Fitting a nanobody to a Corynebacterium DUF4259 protein

A tryptophan lies beside a patch of small alanines on the DUF4259 domain-containing protein from Corynebacterium. Together with a nearby helix rich in acidic residues, they form the site for this nanobody. All structures and binding effects here are predictions from computer-built complexes, not measurements.

Target sequence: MVAWLARRSGNAVELSRAFVELGLEELGGNYTDTELPQGDAFLIAAALAAVAAQAKKNKGTVNLAEWGERGEVALGRDVPRLTQLATAMKYFALAPEDHRVSQRWDEDTLTALADEAESLRGELD

Starting nanobody: QLQLVESGGGLVQAGGSMRLSCAASRNYHPLWIGWHRQAPGKQRELVAKISRGRIEYADSVKGRFTISRDNTKNTVYLQMNSLKVEDTAVYYCAALGFPTFEKYWGQGTQVTVSS

Residues are numbered sequentially along each chain, not by an antibody scheme. Each variant edits the best design so far in one of the nanobody's binding loops, CDR1, CDR2 or CDR3.

What happens with aspartate in place of Leu31, a CDR1 residue that rests against the target's Ala112, Leu113 and Glu116?

Result: The variant ranks worse and has no reliable pose. Aspartate probably gives up nonpolar contact while bringing a negative charge close to Glu116.

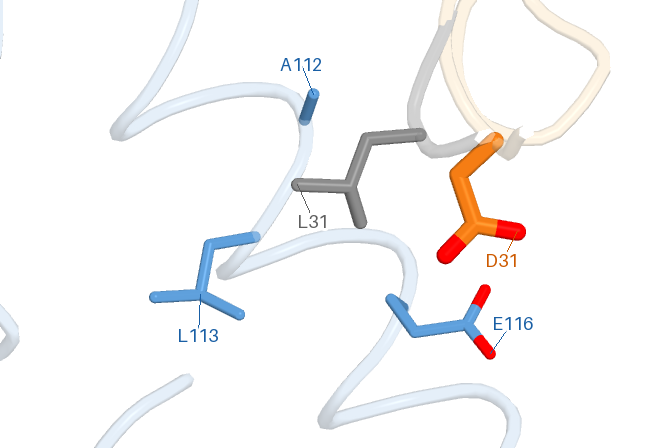
Aspartate (orange) in place of Leu31 (gray), overlaid on the earlier pose, with target Ala112, Leu113 and Glu116 in blue. The close-ups each come from a single predicted structure, whose polar contacts are dashed; the discussion ignores those that don't recur across predictions.

In CDR2, Arg52 forms salt bridges with target Glu116 and Glu123 and a hydrogen bond with Ser119. How does tyrosine do in its place?

Result: The modelled interface deteriorates, leaving the nanobody's placement uncertain. A neutral ring cannot make those salt bridges, which may explain the decline.

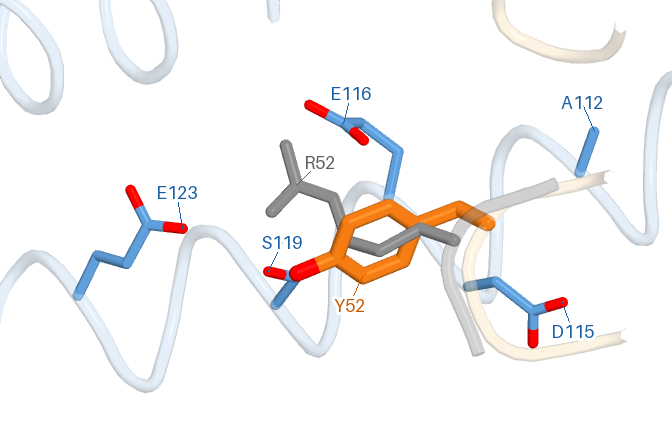
Tyrosine in place of Arg52, overlaid on the earlier pose near target Glu116, Ser119 and Glu123.

What about threonine in place of Arg26, which only grazes target Ala65, Glu66 and Gly68 from CDR1?

Result: This ranks worse, with no dependable pose. Such faint contacts do not explain why.

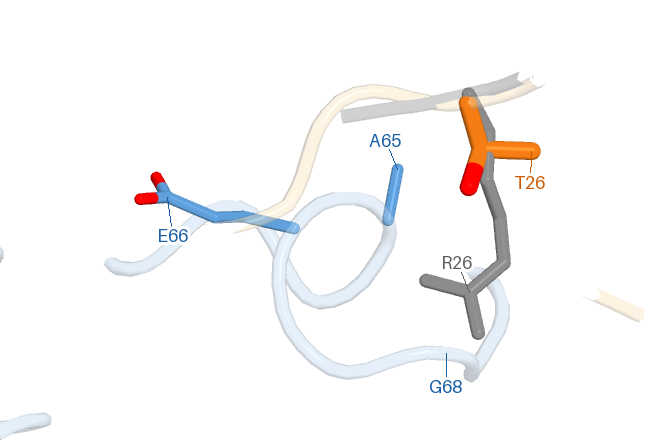
Threonine in place of Arg26, overlaid on the earlier pose near target Ala65, Glu66 and Gly68.

Phe98, in CDR3, covers the target's Ala46, Ala47 and Leu113. What does leucine do in its place?

Result: The modelled interface deteriorates, and no clear arrangement emerges. Leucine is also nonpolar, but may fill this patch less well in this design.

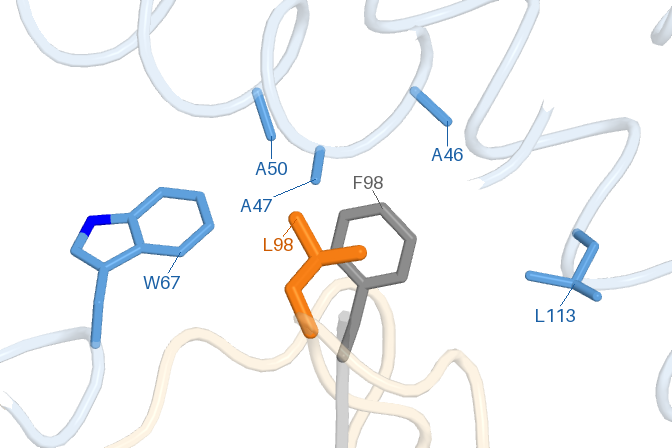
Leucine in place of Phe98, near target Ala46, Ala47, Trp67 and Leu113.

How does isoleucine fare in place of Leu96, the CDR3 residue lying against target Thr109?

Result: It ranks worse and cannot be placed with confidence. The two side chains are the same size, so branching nearer the backbone may be the difficulty.

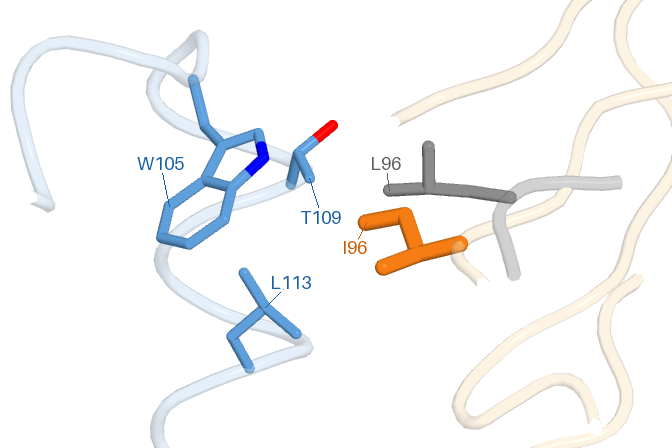
Isoleucine in place of Leu96, near target Trp105, Thr109 and Leu113.

What follows from isoleucine in place of Leu31, against target Ala112, Leu113 and Glu116?

Result: The variant ranks worse, and its pose is unsettled. Nonpolar character alone seems insufficient here, and leucine's shape may matter too.

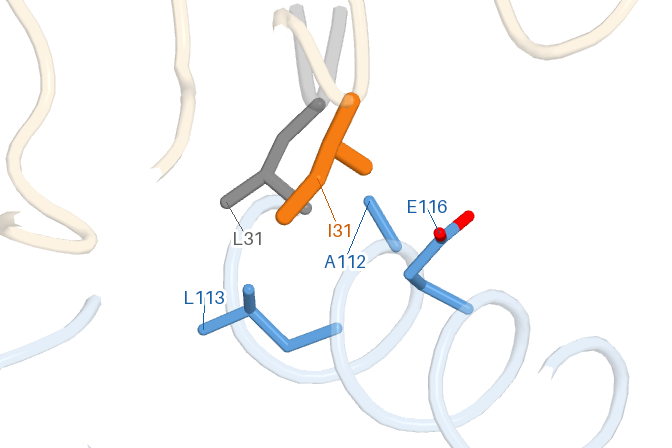
Isoleucine in place of Leu31, near target Ala112, Leu113 and Glu116.

What happens with isoleucine in place of Phe98, whose ring meets target Ala46, Ala47 and Leu113?

Result: The modelled interface deteriorates, without a trustworthy pose. As the leucine variant also suggests, the starting design may depend on the larger ring.

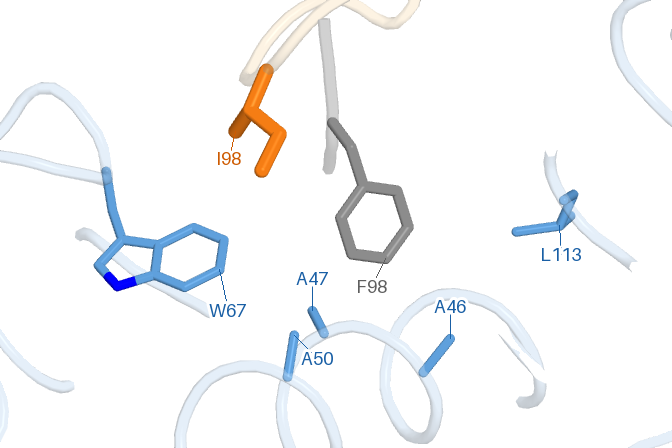
Isoleucine in place of Phe98, overlaid on the earlier pose near target Ala46, Ala47 and Leu113.

Gly53, in CDR2, has no consistent contact with the target. What does leucine do in its place?

Result: The modelled interface improves, and the edit is carried forward. Leu53 lies against target Asp115 and Glu118. Asp115 also gains a hydrogen bond from nanobody Ser51 and packing from Arg54. In CDR3, Phe98 reaches target Trp67 while Pro99 leaves target Ala47. Replacing flexible glycine probably adds contact surface and steadies the loop.

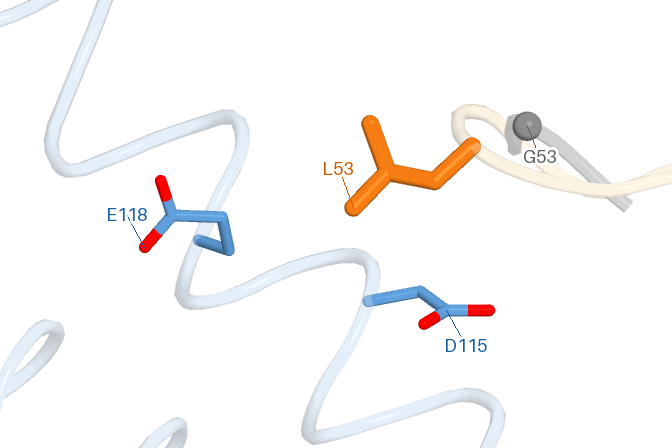
Leucine in place of Gly53, near target Asp115 and Glu118.

How does methionine fare in place of Arg26, which now just brushes target Ala65 and Gly68?

Result: It ranks worse, and Met26 finds no lasting contact. Like threonine, it may forfeit a long-range attraction to this acidic target, though the contacts cannot settle that.

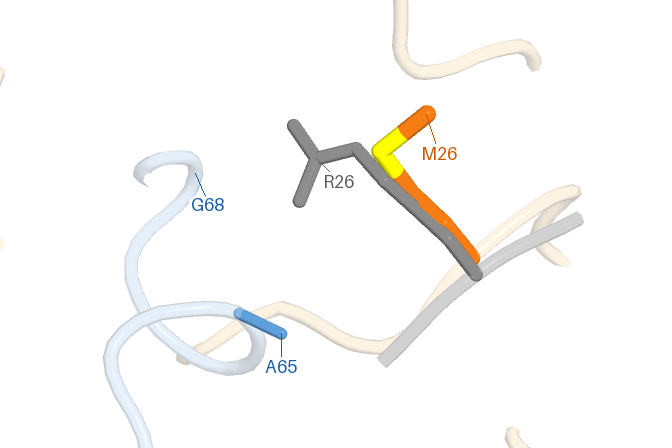
Methionine in place of Arg26, near target Ala65 and Gly68.

What about lysine in place of Leu31, currently touching target Ala112 and Glu116?

Result: The variant ranks far worse and lacks a reliable pose. Despite the nearby glutamate, this position appears to suit leucine better than a charge of either sign.

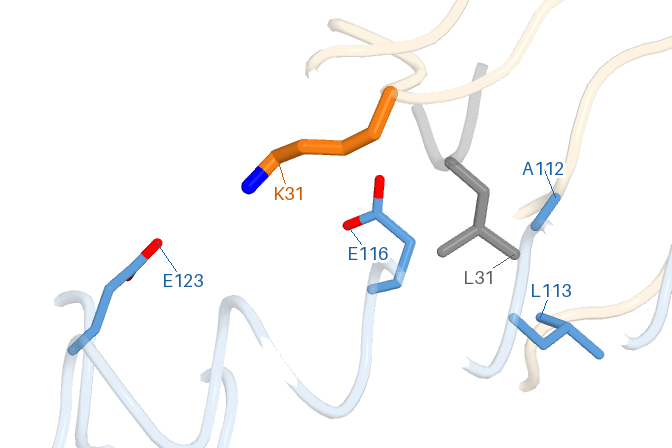
Lysine in place of Leu31, near target Ala112, Leu113 and Glu116.

His29, in CDR1, hydrogen-bonds to target Glu66 and Glu116 and leans on Glu66 and Trp67. What happens with glycine in its place?

Result: The modelled interface deteriorates sharply, and the placement becomes doubtful. Removing the side chain probably breaks a link between the two sides of the site.

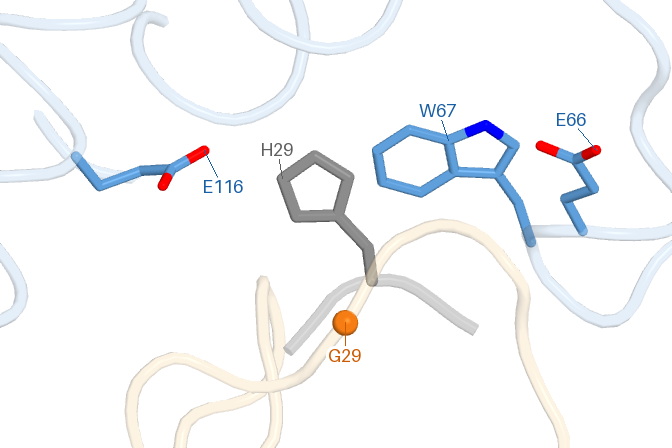
Glycine in place of His29, near target Glu66, Trp67 and Glu116.

How does asparagine do in place of His29, between the same target glutamates and Trp67?

Result: It ranks far worse, with no convincing pose. Asparagine can form hydrogen bonds, but may lack the reach and ring surface needed here.

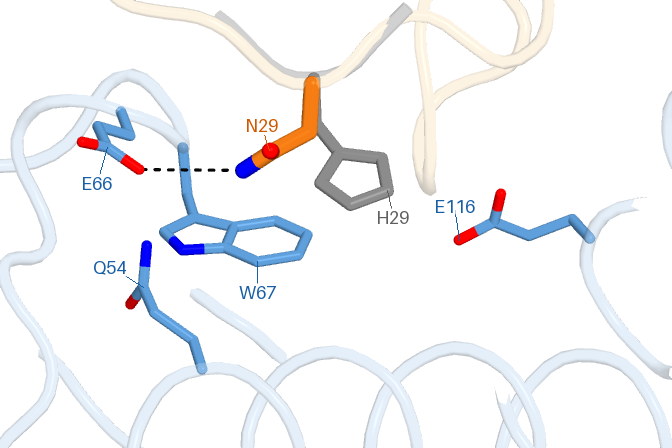
Asparagine in place of His29, near target Gln54, Glu66, Trp67 and Glu116.

What follows from methionine in place of Pro99, the CDR3 residue resting on target Trp67?

Result: The modelled interface deteriorates greatly, and no pose can be trusted. Proline's rigid ring may hold the loop in a shape that flexible methionine cannot maintain.

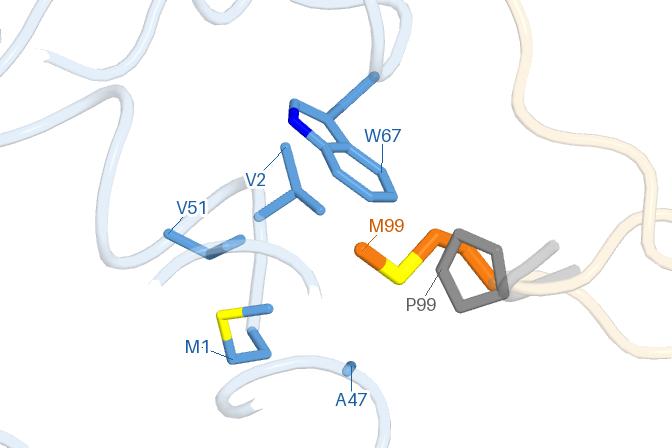
Methionine in place of Pro99, near target Val2, Ala47 and Trp67.

What does leucine do in place of His29, the partner of target Glu66, Trp67 and Glu116?

Result: The variant ranks worse. Leu29 makes no steady contact, and CDR3 shifts: Phe98 trades target Ala47 and Trp67 for Ala50 and Glu116, Pro99 regains target Ala47, and Leu96 loses target Thr109. Together, the edits at position 29 suggest a need for both a ring and polar atoms.

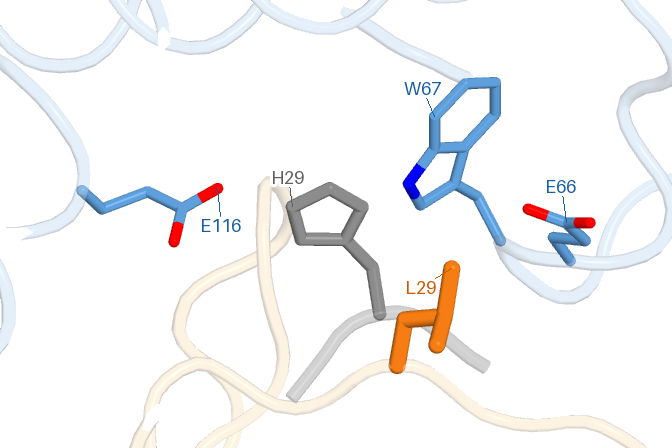
Leucine in place of His29, near target Glu66, Trp67 and Glu116.

Phe98 now touches target Ala46, Ala47, Trp67 and Leu113. How does isoleucine fare in its place?

Result: It ranks better and is kept alongside Leu53. Ile98 contacts target Ala47 and Trp67. Nanobody Trp32 gains packing and a hydrogen bond with target Thr109, and Pro99 reaches target Val2. Meanwhile His29 lets go of target Glu66, and Ser51 loses its bond to target Asp115. This same edit ranked worse before Leu53 was present, so a better-anchored CDR2 may let the nanobody settle around the smaller side chain.

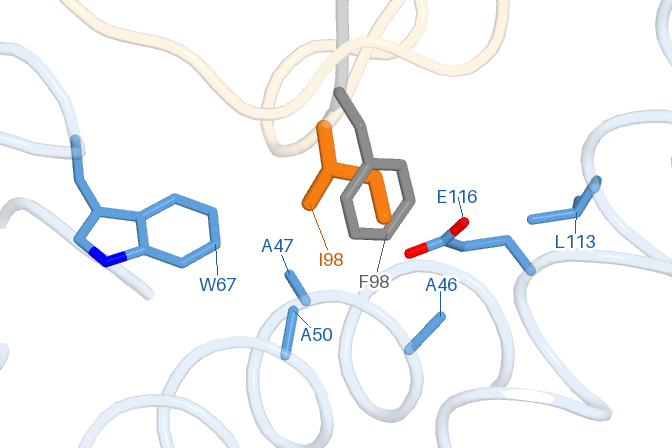
Isoleucine in place of Phe98, near target Ala47, Ala50, Trp67 and Leu113.

What happens with arginine in place of Trp32, the CDR1 residue that touches and hydrogen-bonds to target Thr109?

Result: The variant ranks far worse, with its pose unresolved. Target aspartates are nearby, but a positive charge apparently cannot replace the broad ring's fit.

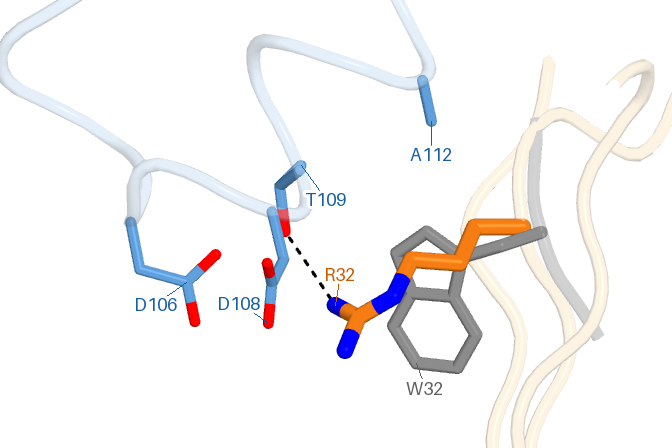
Arginine in place of Trp32, near target Asp106, Asp108 and Thr109.

What about tyrosine in place of Leu53, which lies against target Asp115?

Result: The ranking is about the same, so leucine stays. Tyr53 also contacts Asp115, while nanobody Trp32 loses its packing against target Thr109. Either bulky side chain seems able to supply the surface that glycine lacks.

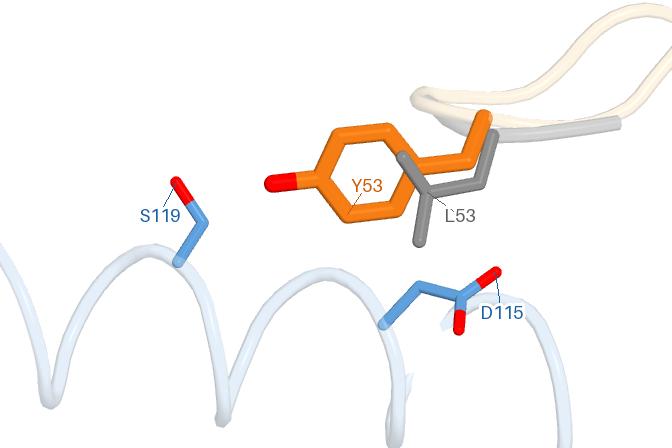
Tyrosine in place of Leu53, near target Asp115 and Ser119.

Glu56, in CDR2, sits close to the target's Asp108, which is also negative. What does asparagine do in its place?

Result: The modelled interface improves, and the edit is retained. Asn56 hardly meets Asp108, so the likely benefit is relief of repulsion. Elsewhere, nanobody Arg26 gains a hydrogen bond to the backbone of target Glu66.

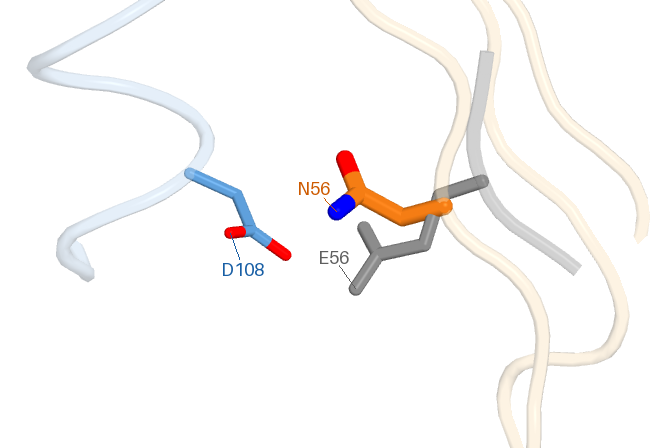
Asparagine in place of Glu56, near target Asp108.

How does phenylalanine fare in place of Arg26, now bonded to the backbone of target Glu66?

Result: It ranks far worse. Phe26 only skims Glu66, and losing both the hydrogen bond and the positive charge is the probable cause.

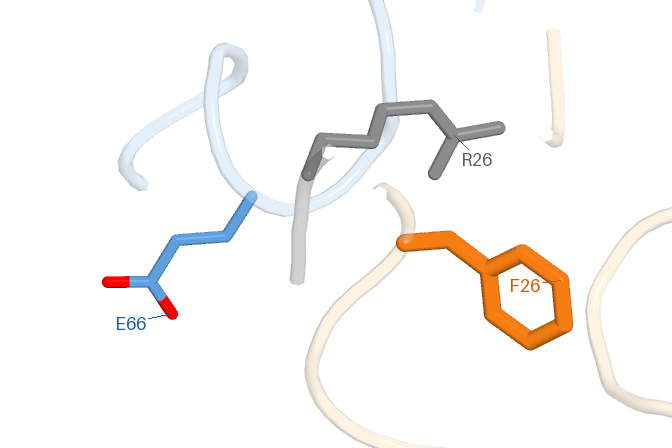
Phenylalanine in place of Arg26, near target Glu66, with the earlier nanobody overlaid on the new pose.

The best design overall carries leucine in place of Gly53, asparagine in place of Glu56 and isoleucine in place of Phe98. It ranks far better than the start, and its interface is predicted with confidence.

Final nanobody: QLQLVESGGGLVQAGGSMRLSCAASRNYHPLWIGWHRQAPGKQRELVAKISRLRINYADSVKGRFTISRDNTKNTVYLQMNSLKVEDTAVYYCAALGIPTFEKYWGQGTQVTVSS

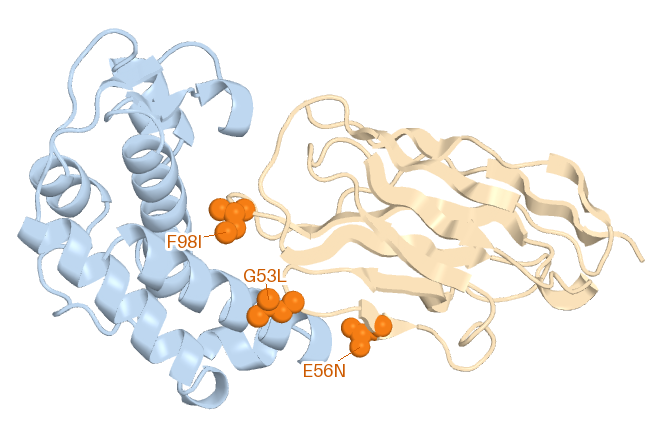
The final complex, with the target pale blue, the nanobody pale orange and the side chains that differ from the start as orange spheres.

Along the target's acidic helix, the predictions favor positive partners. Nanobody Lys49, Arg52 and Arg54 pair with target Asp108, Glu116 and Asp115 respectively, although only Arg52 is tested by an edit. Nearby, the nanobody does better with neutral asparagine at 56 and a substantial side chain, leucine or tyrosine, at 53.

Around target Trp67 and the alanines, the predictions favor a closely fitted, nonpolar CDR3, with proline at 99 and, once Leu53 is present, isoleucine at 98. Leu96 rests on target Thr109, and the unedited Phe101 meets target Leu43 and Trp105. In CDR1, they favor arginine at 26 for the target's Glu66 backbone, histidine at 29 between its Trp67 and Glu116, leucine at 31 against its Leu113 and Glu116, and tryptophan at 32 on its Thr109.

The modelled results argue against a negative charge facing target Asp108, charged replacements for nanobody Leu31 or Trp32, and giving up Arg26, His29, Arg52 or Pro99. Even isoleucine for leucine at 31 or 96 ranks worse in the starting design, though position 98 shows that such a preference can depend on the rest of the interface.